# Fitting a minibinder to the surface of PilT

The surface this binder covers is a stretch of helices and loops, with methionines, alanines and aromatic rings set among polar and charged side chains. It belongs to the twitching motility protein PilT from Bacteroidota, and the sequence here may represent just one domain. The binder is an 84-residue miniprotein that meets it with two helices, two strands and their connecting loops.

Target sequence: MSTPVFIIDTSCLTQAHRVYYPFDIAPSFWGFMEQHFIDGDFIITNKVVDEIKKGKDELASWIQSHLSSKELDCHADASIMTHYASIMSWGNNHAQYNSLAKQEFSDFENADPFIVATALEKSAVVVSQEVSAPNSQKSIKIPDVCKQFNVSHIGTFTLLRRFGFTM

Starting binder: SAEELQEKIEKAKKELGKLLVEYNKNKENYSKEDLKELIKAYKKLFKLQKEYYKLVGVTDYSNEFIIKFPIGKGKKVKVTITNQ

Computed backbone of the complex, before any changes:
């Protein structure tokens, strides 16, 4: 049985950096993440890399130094962009969400729909810290998009436990 | 028929996907005028989706789609697509 690929969302890395695994306290977490990006079982899209670089902090420097050559250019893949069209059609047509939520979801700088589209094409598991909000009118959340498109979604701690990560 | 309409929708999605690849390659060189083909492809897809929803009896859908397109010189074009 093939090992699944995991696509890493912005929230996974930013929350790790800001809250759980600062670089000076938990360097082993960042070594673990880097090794799995090198091995190819963790993937990251150019959209997520771009979002992180905007922070201009230690995490942005780490991404630039370690992962910029490993990012997946989701825009270059017509099959991924076809999935993106399906996701955008669904989100924009869903009466539950208000106009602002749809505008934020449809912004081409928003990594969220590209992450789900990439996961669809690659049969990957989405890793994010977003919390499902199935009745929200204000926000289209990654876990709820994943549920709609039958894409697996897990949080960071589930990922770490799956790989047996310990510090 | 529902099957014929689903086939048209899948073709429209693939066409839009190809145009999105081209747009994303060149968006820093795009003007508002250059978006015309992309906007037409979105309108075609959303019209077909509405026809499909009517055919299968779905009533919980939006009549309005809002899409933002970053283009050259740091500009964004906001397009509102209305399902009439």
């Amino acid at each position: 049985m093939s090992t699944p690929v995991f696509i890493i969302d912005t929230s996974c890395l930013t929350q790790a950096h800001r809250v759980y695994y600062p670089f000076d306290i938990a360097p082993s977490f960042w070594g673990f993440m880097e090794q799995h990006f090198i091995d190819g079982d963790f993937i990251i899209t150019n959209k997520v890399v771009d979002e992180i670089k905007k922070g201009k902090d230690e995490l942005a420097s780490w991404i630039q130094s370690h992962l910029s050559s490993k990012e997946l250019d989701c825009h270059a893949d017509a099959s991924i962009m076809t999935h993106y069209a399906s996701i955008m059609s669904w989100g924009n047509n869903h009466a539950q969400y208000n106009s602002l939520a749809k505008q934020e979801f449809s912004d081409f700088e928003n990594a969220d729909p590209f992450i789900v589209a990439t996961a669809l094409e690659k049969s990957a598991v989405v890793v994010s810290q977003e919390v499902s909000a199935p009745n929200s009118q204000k926000s289209i959340k990654i876990p709820d998009v994943c549920k709609q498109f039958n894409v697996s979604h897990i949080g960071t701690f589930t990922l770490l436990r799956r790989f047996g990560f310990t510090m | 028929s529902a099957e014929e309409l689903q086939e048209k929708i899948e073709k429209a999605k693939k066409e839009l996907g190809k145009l999105l690849v081209e747009y994303n390659k060149n968006k820093e060189n795009y003007s508002k005028e250059d978006l015309k083909e992309l906007i037409k492809a979105y309108k075609k897809l959303f019209k077909l989706q509405k026809e499909y929803y009517k055919l299968v009896g779905v009533t919980d859908y939006s009549n309005e789609f809002i899409i933002k397109f970053p283009i050259g010189k740091g500009k964004k074009v906001k397009v509102t697509i209305t399902n009439q």

All structures and binding outcomes here are computed rather than measured. Each design makes its replacements in the current lead, the best binder so far, beginning with the starting sequence.

## 1. K78N

Problem: Binder Lys78, on the second strand, only grazes target Gln103. What affinity change is expected from K78N?

Solution: None to speak of is predicted, so the starting binder stays. Asn78 makes no steady target contact, which suggests the lysine contributes little.

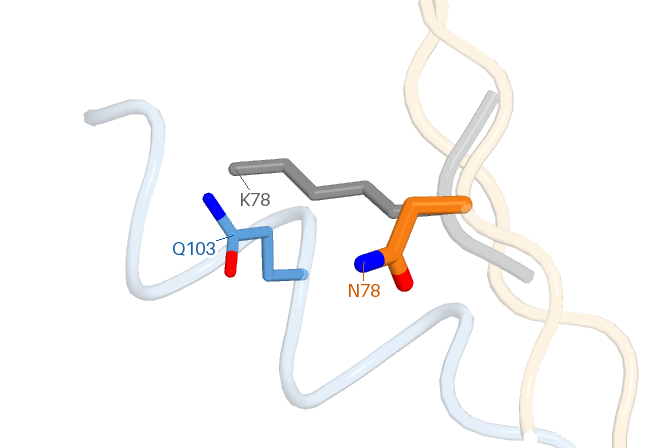
K78N beside target Gln103, with the old side chain gray, the new one orange and target residues blue. Here and below, any dashes link polar atoms that lie close in one sampled model; the text follows the consensus of the predictions, so the two can differ.

## 2. K14D

Problem: Binder Lys14, on the first helix, brushes target Thr82. With K14D, would the binder hold on more firmly?

Solution: No, the predicted hold is weaker. Asp14 still brushes Thr82, while binder Gln49 loses its hydrogen bond to target Ser89. The local contacts do not explain the cost of this charge reversal.

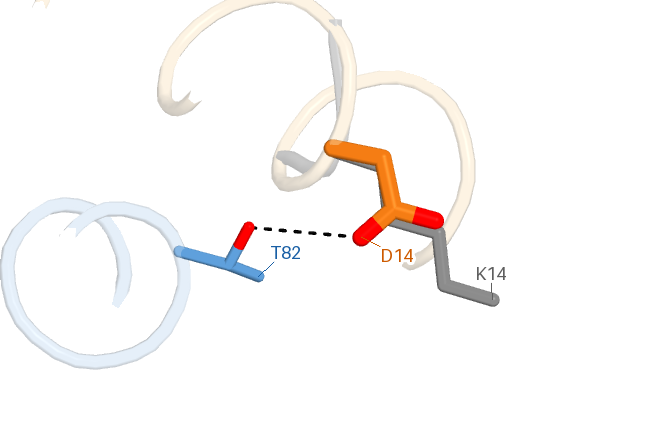
K14D beside target Thr82.

## 3. V21Y

Problem: Binder Val21, on the first helix, rests against target Ala78 and Met81. Does V21Y enhance binding?

Solution: No, it reduces predicted binding. Tyr21 meets target Ala76 and Ala78 but leaves Met81. A compact side chain probably fits this hydrophobic patch better than a long ring.

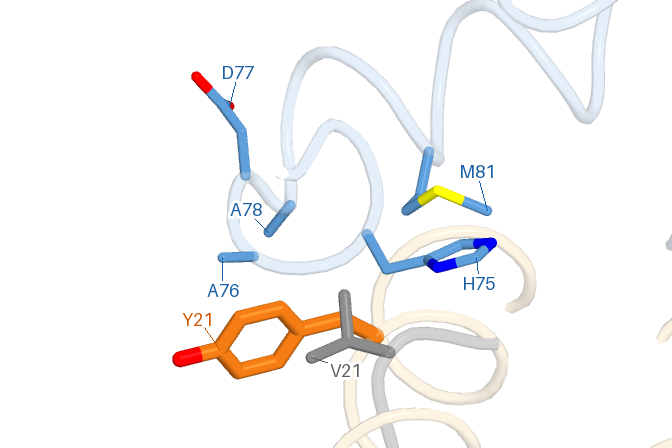
V21Y among target His75, Ala76, Asp77, Ala78 and Met81.

## 4. Y42I

Problem: Binder Tyr42, on the second helix, lightly touches target Tyr84. What is the binding consequence of Y42I?

Solution: Modelled binding is unaltered, and the current lead stands. Ile42 has no steady target contact, so the aromatic ring appears dispensable here.

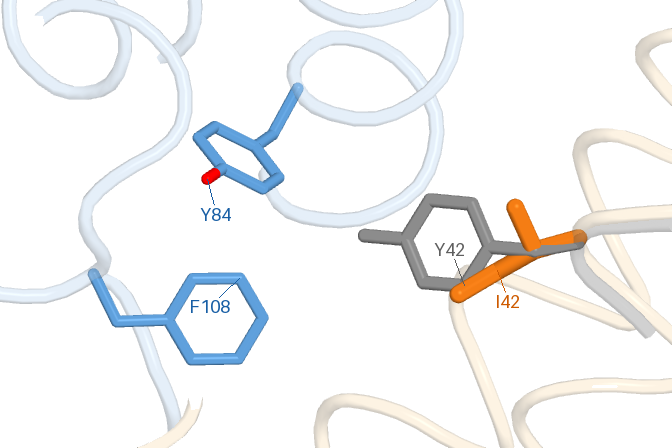
Y42I near target Tyr84 and Phe108.

## 5. N24G

Problem: Binder Asn24, on the first helix, lies against target His75. Does N24G hold on as well as before?

Solution: Yes, it is predicted to hold even better, and it becomes the current lead. Gly24 only skims target His75 and Phe108, while binder Val21 now reaches His75. Removing the side chain may let the helix settle closer. Binder Lys27 also escapes the like charge of target Lys47, though that happens in designs 3 and 4 without a gain.

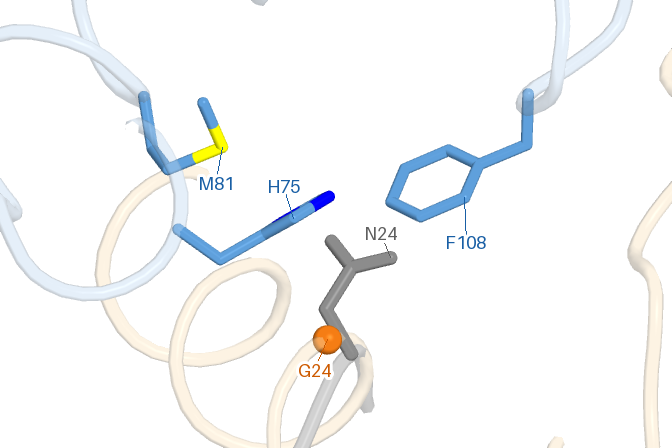
N24G with target His75, Met81 and Phe108.

## 6. F65L and I66M

Problem: On the first strand, binder Phe65 touches target Asn92, and binder Ile66 touches target Gln103. If the budget covers only improved binders, does F65L with I66M qualify?

Solution: It doesn't; computed binding goes down. Both new side chains keep those partners. Losing isoleucine's strand-friendly branching could matter, but the pair cannot separate the two effects.

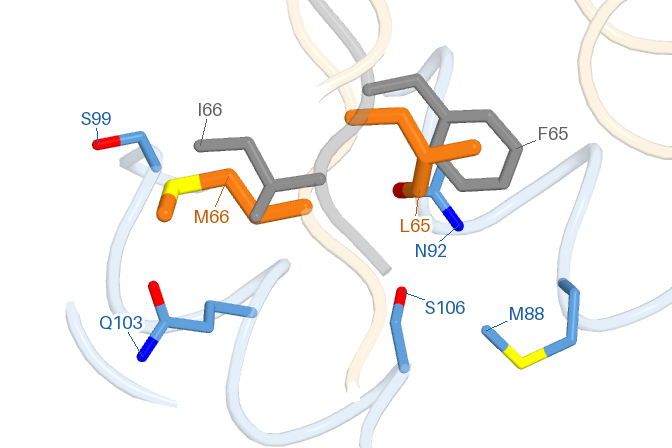
F65L and I66M with target Met88, Asn92, Ser99, Gln103 and Ser106.

## 7. S62P

Problem: Binder Ser62, in a loop, sits against target Asn93, shares a backbone hydrogen bond with it, and also bonds to target Lys102. What affinity change is expected from S62P?

Solution: A decrease is predicted. Pro62 still touches Asn93, but both hydrogen bonds disappear. Proline has neither a backbone NH nor a hydroxyl, which likely explains the loss.

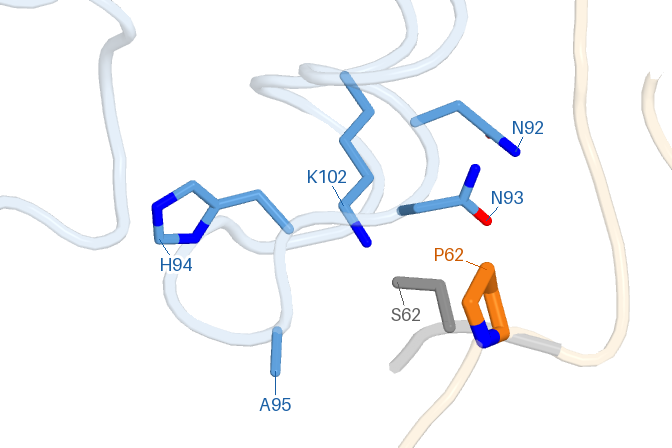
S62P with target Asn92, Asn93, His94, Ala95 and Lys102.

## 8. L20W

Problem: Binder Leu20, on the first helix, nestles among target Met81, Tyr84 and Phe108. Would L20W give a firmer grip?

Solution: No, the modelled grip loosens. Trp20 keeps the same partners and the binder's first strand gains hydrogen bonds, but binder Val21 loses target His75. The bulky ring may push the helix out of its best fit.

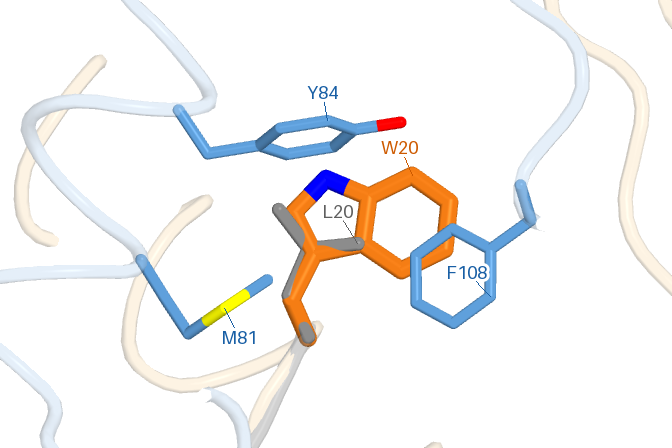
L20W among target Met81, Tyr84 and Phe108.

## 9. K76L

Problem: Binder Lys76, on the second strand, forms salt bridges with target Asp107 and Glu109. Does K76L enhance binding?

Solution: No, predicted binding falls. Leu76 finds no lasting partner on the target. This acidic loop seems to favor a positive charge, which leucine cannot supply.

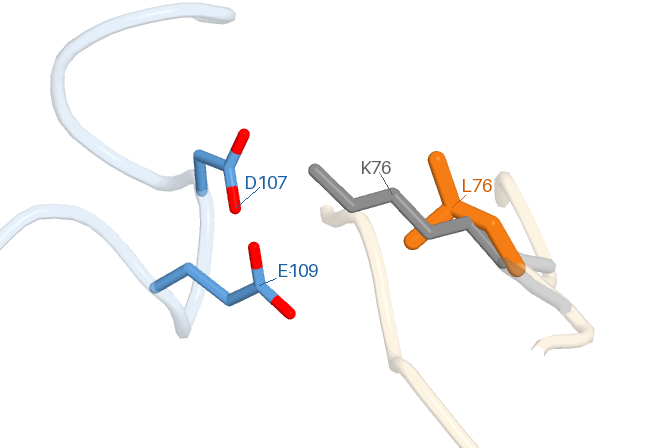
K76L beside target Asp107 and Glu109.

## 10. L45K and E64R

Problem: Binder Leu45, on the second helix, leans on target Ser89, while binder Glu64, on the first strand, grazes target Asn92. What do L45K and E64R together mean for binding?

Solution: Predicted binding is greatly reduced. The binder can no longer be placed on the target with confidence, so there are no new contacts to read. Both replacements add positive charge, and either or both could be responsible.

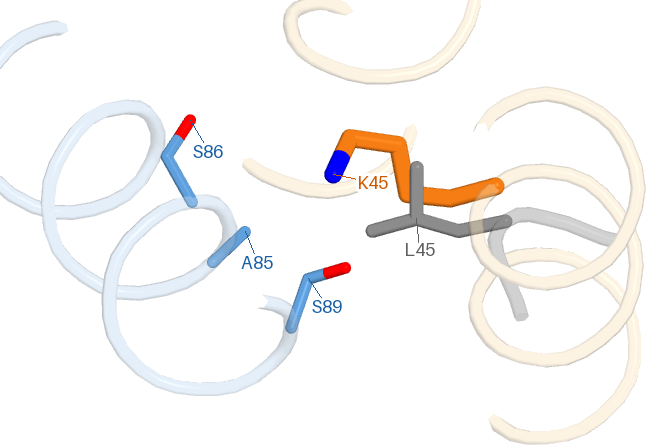
L45K with target Ala85, Ser86 and Ser89.

## 11. L16K and E64L

Problem: Binder Leu16, on the first helix, covers target Ala85, and binder Glu64 brushes target Asn92. With L16K and E64L, does the binder hold on as well as before?

Solution: No, it is predicted to hold far less well, again without a reliable bound structure. Burying a lysine against alanine would plausibly be costly. However, this design and the previous one both remove Glu64, so the cause remains open.

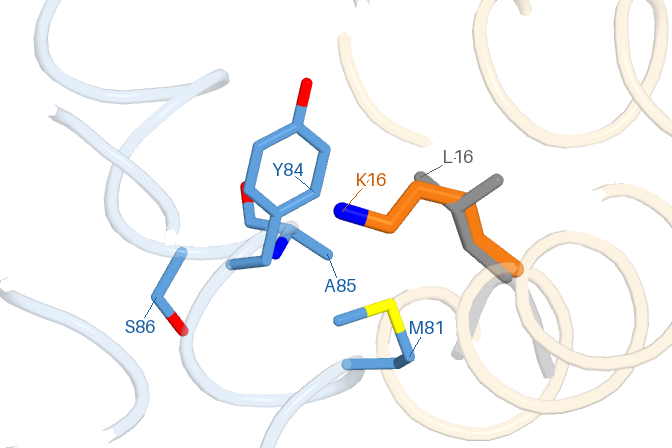
L16K, laid onto the earlier design's pose, with target Met81, Tyr84, Ala85 and Ser86.

## 12. Y42F and F65L

Problem: Binder Tyr42 skims target Tyr84, and binder Phe65 rests on target Asn92. Does Y42F with F65L qualify as an improvement?

Solution: It doesn't; computed binding is flat, and neither replacement is kept. Phe42 grazes target Met88, and Leu65 stays on Asn92. Leucine's acceptability here hints that I66M is the trouble in design 6, without proving it.

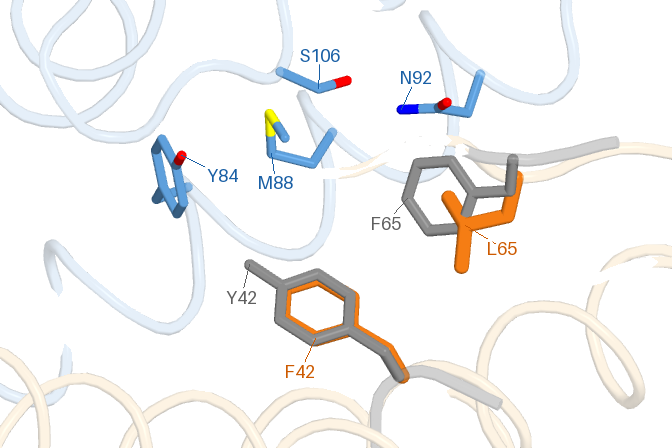
Y42F and F65L with target Tyr84, Met88, Asn92 and Ser106.

## 13. K27Y

Problem: Binder Lys27, in the loop after the first helix, hardly reaches target Phe108. What affinity change is expected from K27Y?

Solution: A large increase is predicted, and K27Y joins N24G in the current lead. Tyr27 lies against Phe108 and hydrogen-bonds to target Glu109. Tyrosine probably suits this spot because it offers a ring to the aromatic neighbor and a hydroxyl to the acidic one.

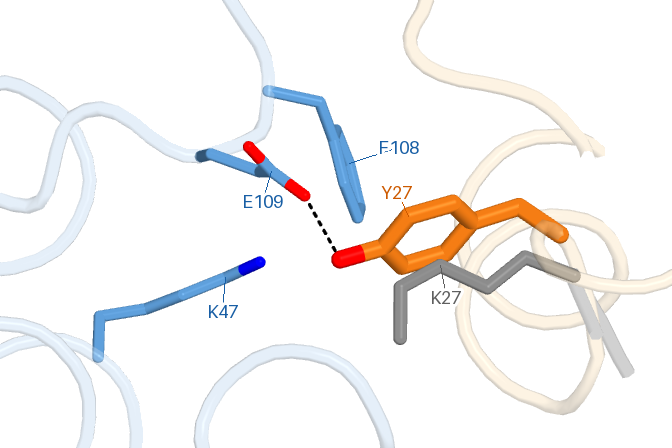
K27Y with target Lys47, Phe108 and Glu109.

## 14. K13L and K78L

Problem: Binder Lys13, on the first helix, touches target Ala85 and Ser86 and hydrogen-bonds to the serine. Binder Lys78 now rests on target Gln103. Would K13L with K78L hold the target more firmly?

Solution: Yes, the modelled hold is firmer, and both replacements enter the current lead. The leucines keep the same partners, minus the hydrogen bond. They may supply that packing with less flexibility and no charge to bury, though neither can be credited alone.

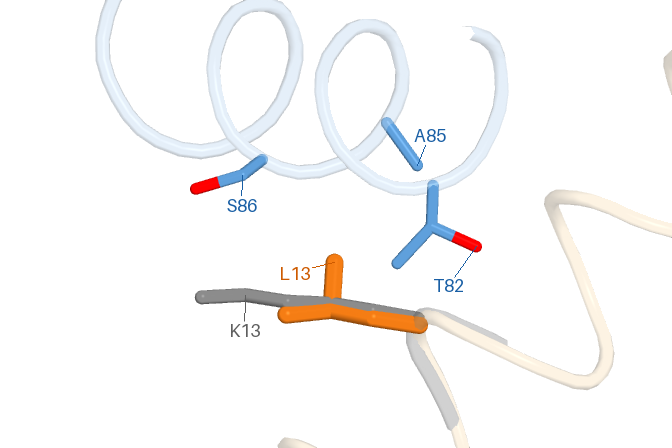
K13L with target Thr82, Ala85 and Ser86.

## 15. P70H

Problem: Binder Pro70, on the first strand, fits against target Phe108 and Glu109. Does P70H enhance binding?

Solution: No, it reduces predicted binding. His70 hydrogen-bonds to target Asp107 but leaves Phe108, and binder Tyr27 loses its bond to Glu109. The new polar contacts apparently cannot repay the disturbance around this loop.

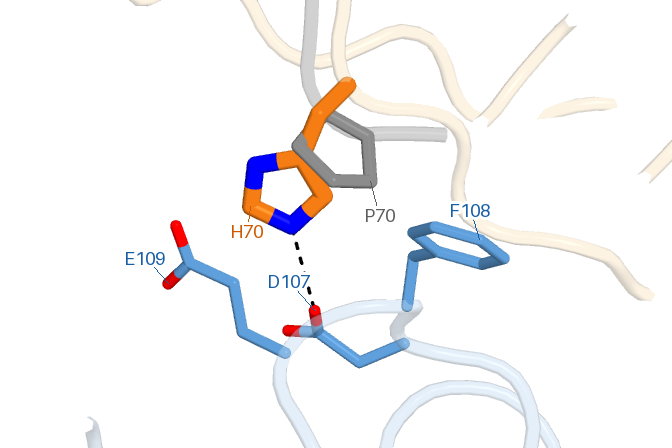
P70H with target Asp107, Phe108 and Glu109.

## 16. L16V

Problem: Binder Leu16 still covers target Ala85. What is the binding consequence of L16V?

Solution: Computed binding is unaltered, so leucine stays. Val16 keeps the contact with Ala85, suggesting that a smaller hydrophobic side chain is enough.

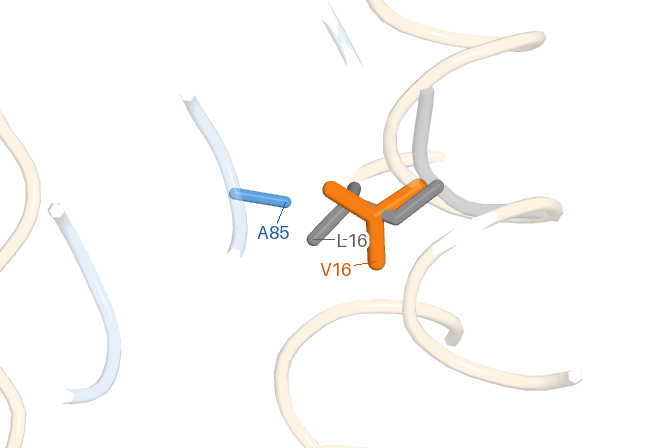
L16V beside target Ala85.

## 17. L78N

Problem: Binder Leu78 lies against target Gln103. Does L78N hold on as well as before?

Solution: No, it is predicted to hold less well, and leucine stays. The polar Asn78 only brushes Gln103. Since asparagine and lysine fare alike in design 1, this suggests that Leu78's packing contributes to the gain in design 14.

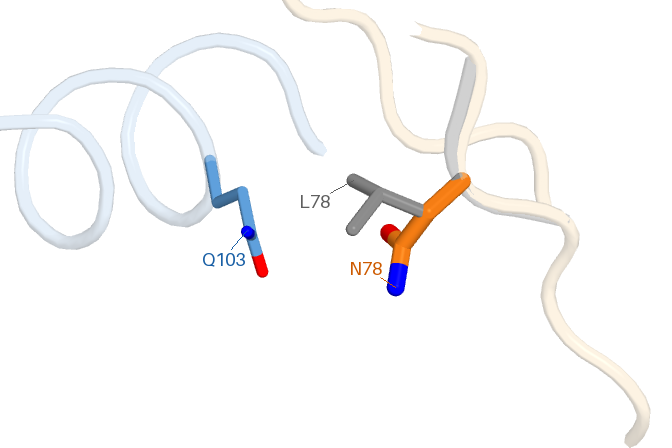
L78N beside target Gln103.

## 18. L45E

Problem: In the current lead, binder Leu45 only skims target Ala85 and Ser89. On a budget reserved for improvements, does L45E qualify?

Solution: It doesn't; predicted binding is flat. Glu45 hydrogen-bonds to Ser89, perhaps just repaying the cost of shedding water. The position evidently tolerates a negative charge, so losing leucine is unlikely by itself to explain design 10.

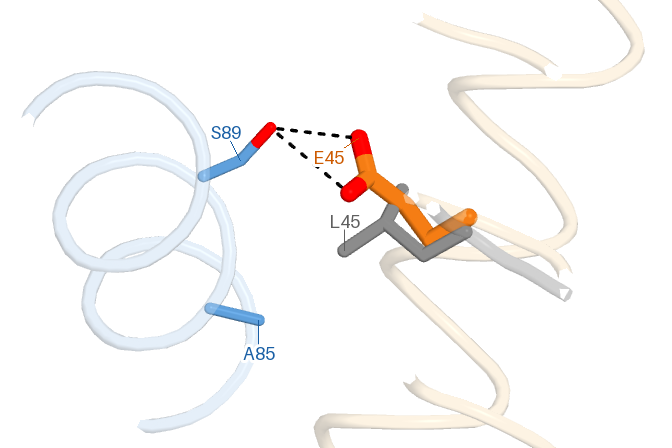
L45E with target Ala85 and Ser89.

## What this target wants from a binder

The best binder overall is design 14, carrying K13L, N24G, K27Y and K78L. It is predicted to bind far better than the start, and its interface is modelled with confidence.

Final binder: SAEELQEKIEKALKELGKLLVEYGKNYENYSKEDLKELIKAYKKLFKLQKEYYKLVGVTDYSNEFIIKFPIGKGKKVLVTITNQ

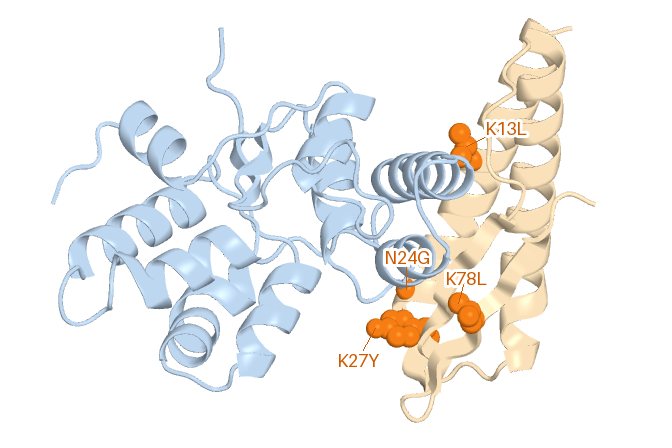
The final complex, with the target pale blue, the binder pale orange and side chains that differ from the start as orange spheres.

Around the target loop from Asp107 to Glu109, the predictions favor tyrosine at binder position 27, proline at 70 and a positive charge at 76. Along the binder's first helix, they favor modest hydrophobic side chains facing target Met81 to Ser86: leucine at 20, valine at 21, either at 16, and leucine at 13, tested only alongside K78L. Glycine is preferred to asparagine at 24.

Elsewhere on the binder, they favor Ser62 for its hydrogen bonds and Leu78 against target Gln103, probably along with Ile66. Binder positions 42 and 45 allow some variation.

The predictions argue against large rings at binder positions 20 and 21, aspartate at 14, proline at 62, histidine at 70 and loss of the charge at 76. They weigh most heavily against the tested pairings of lysine at 16 or 45 with a replacement of Glu64.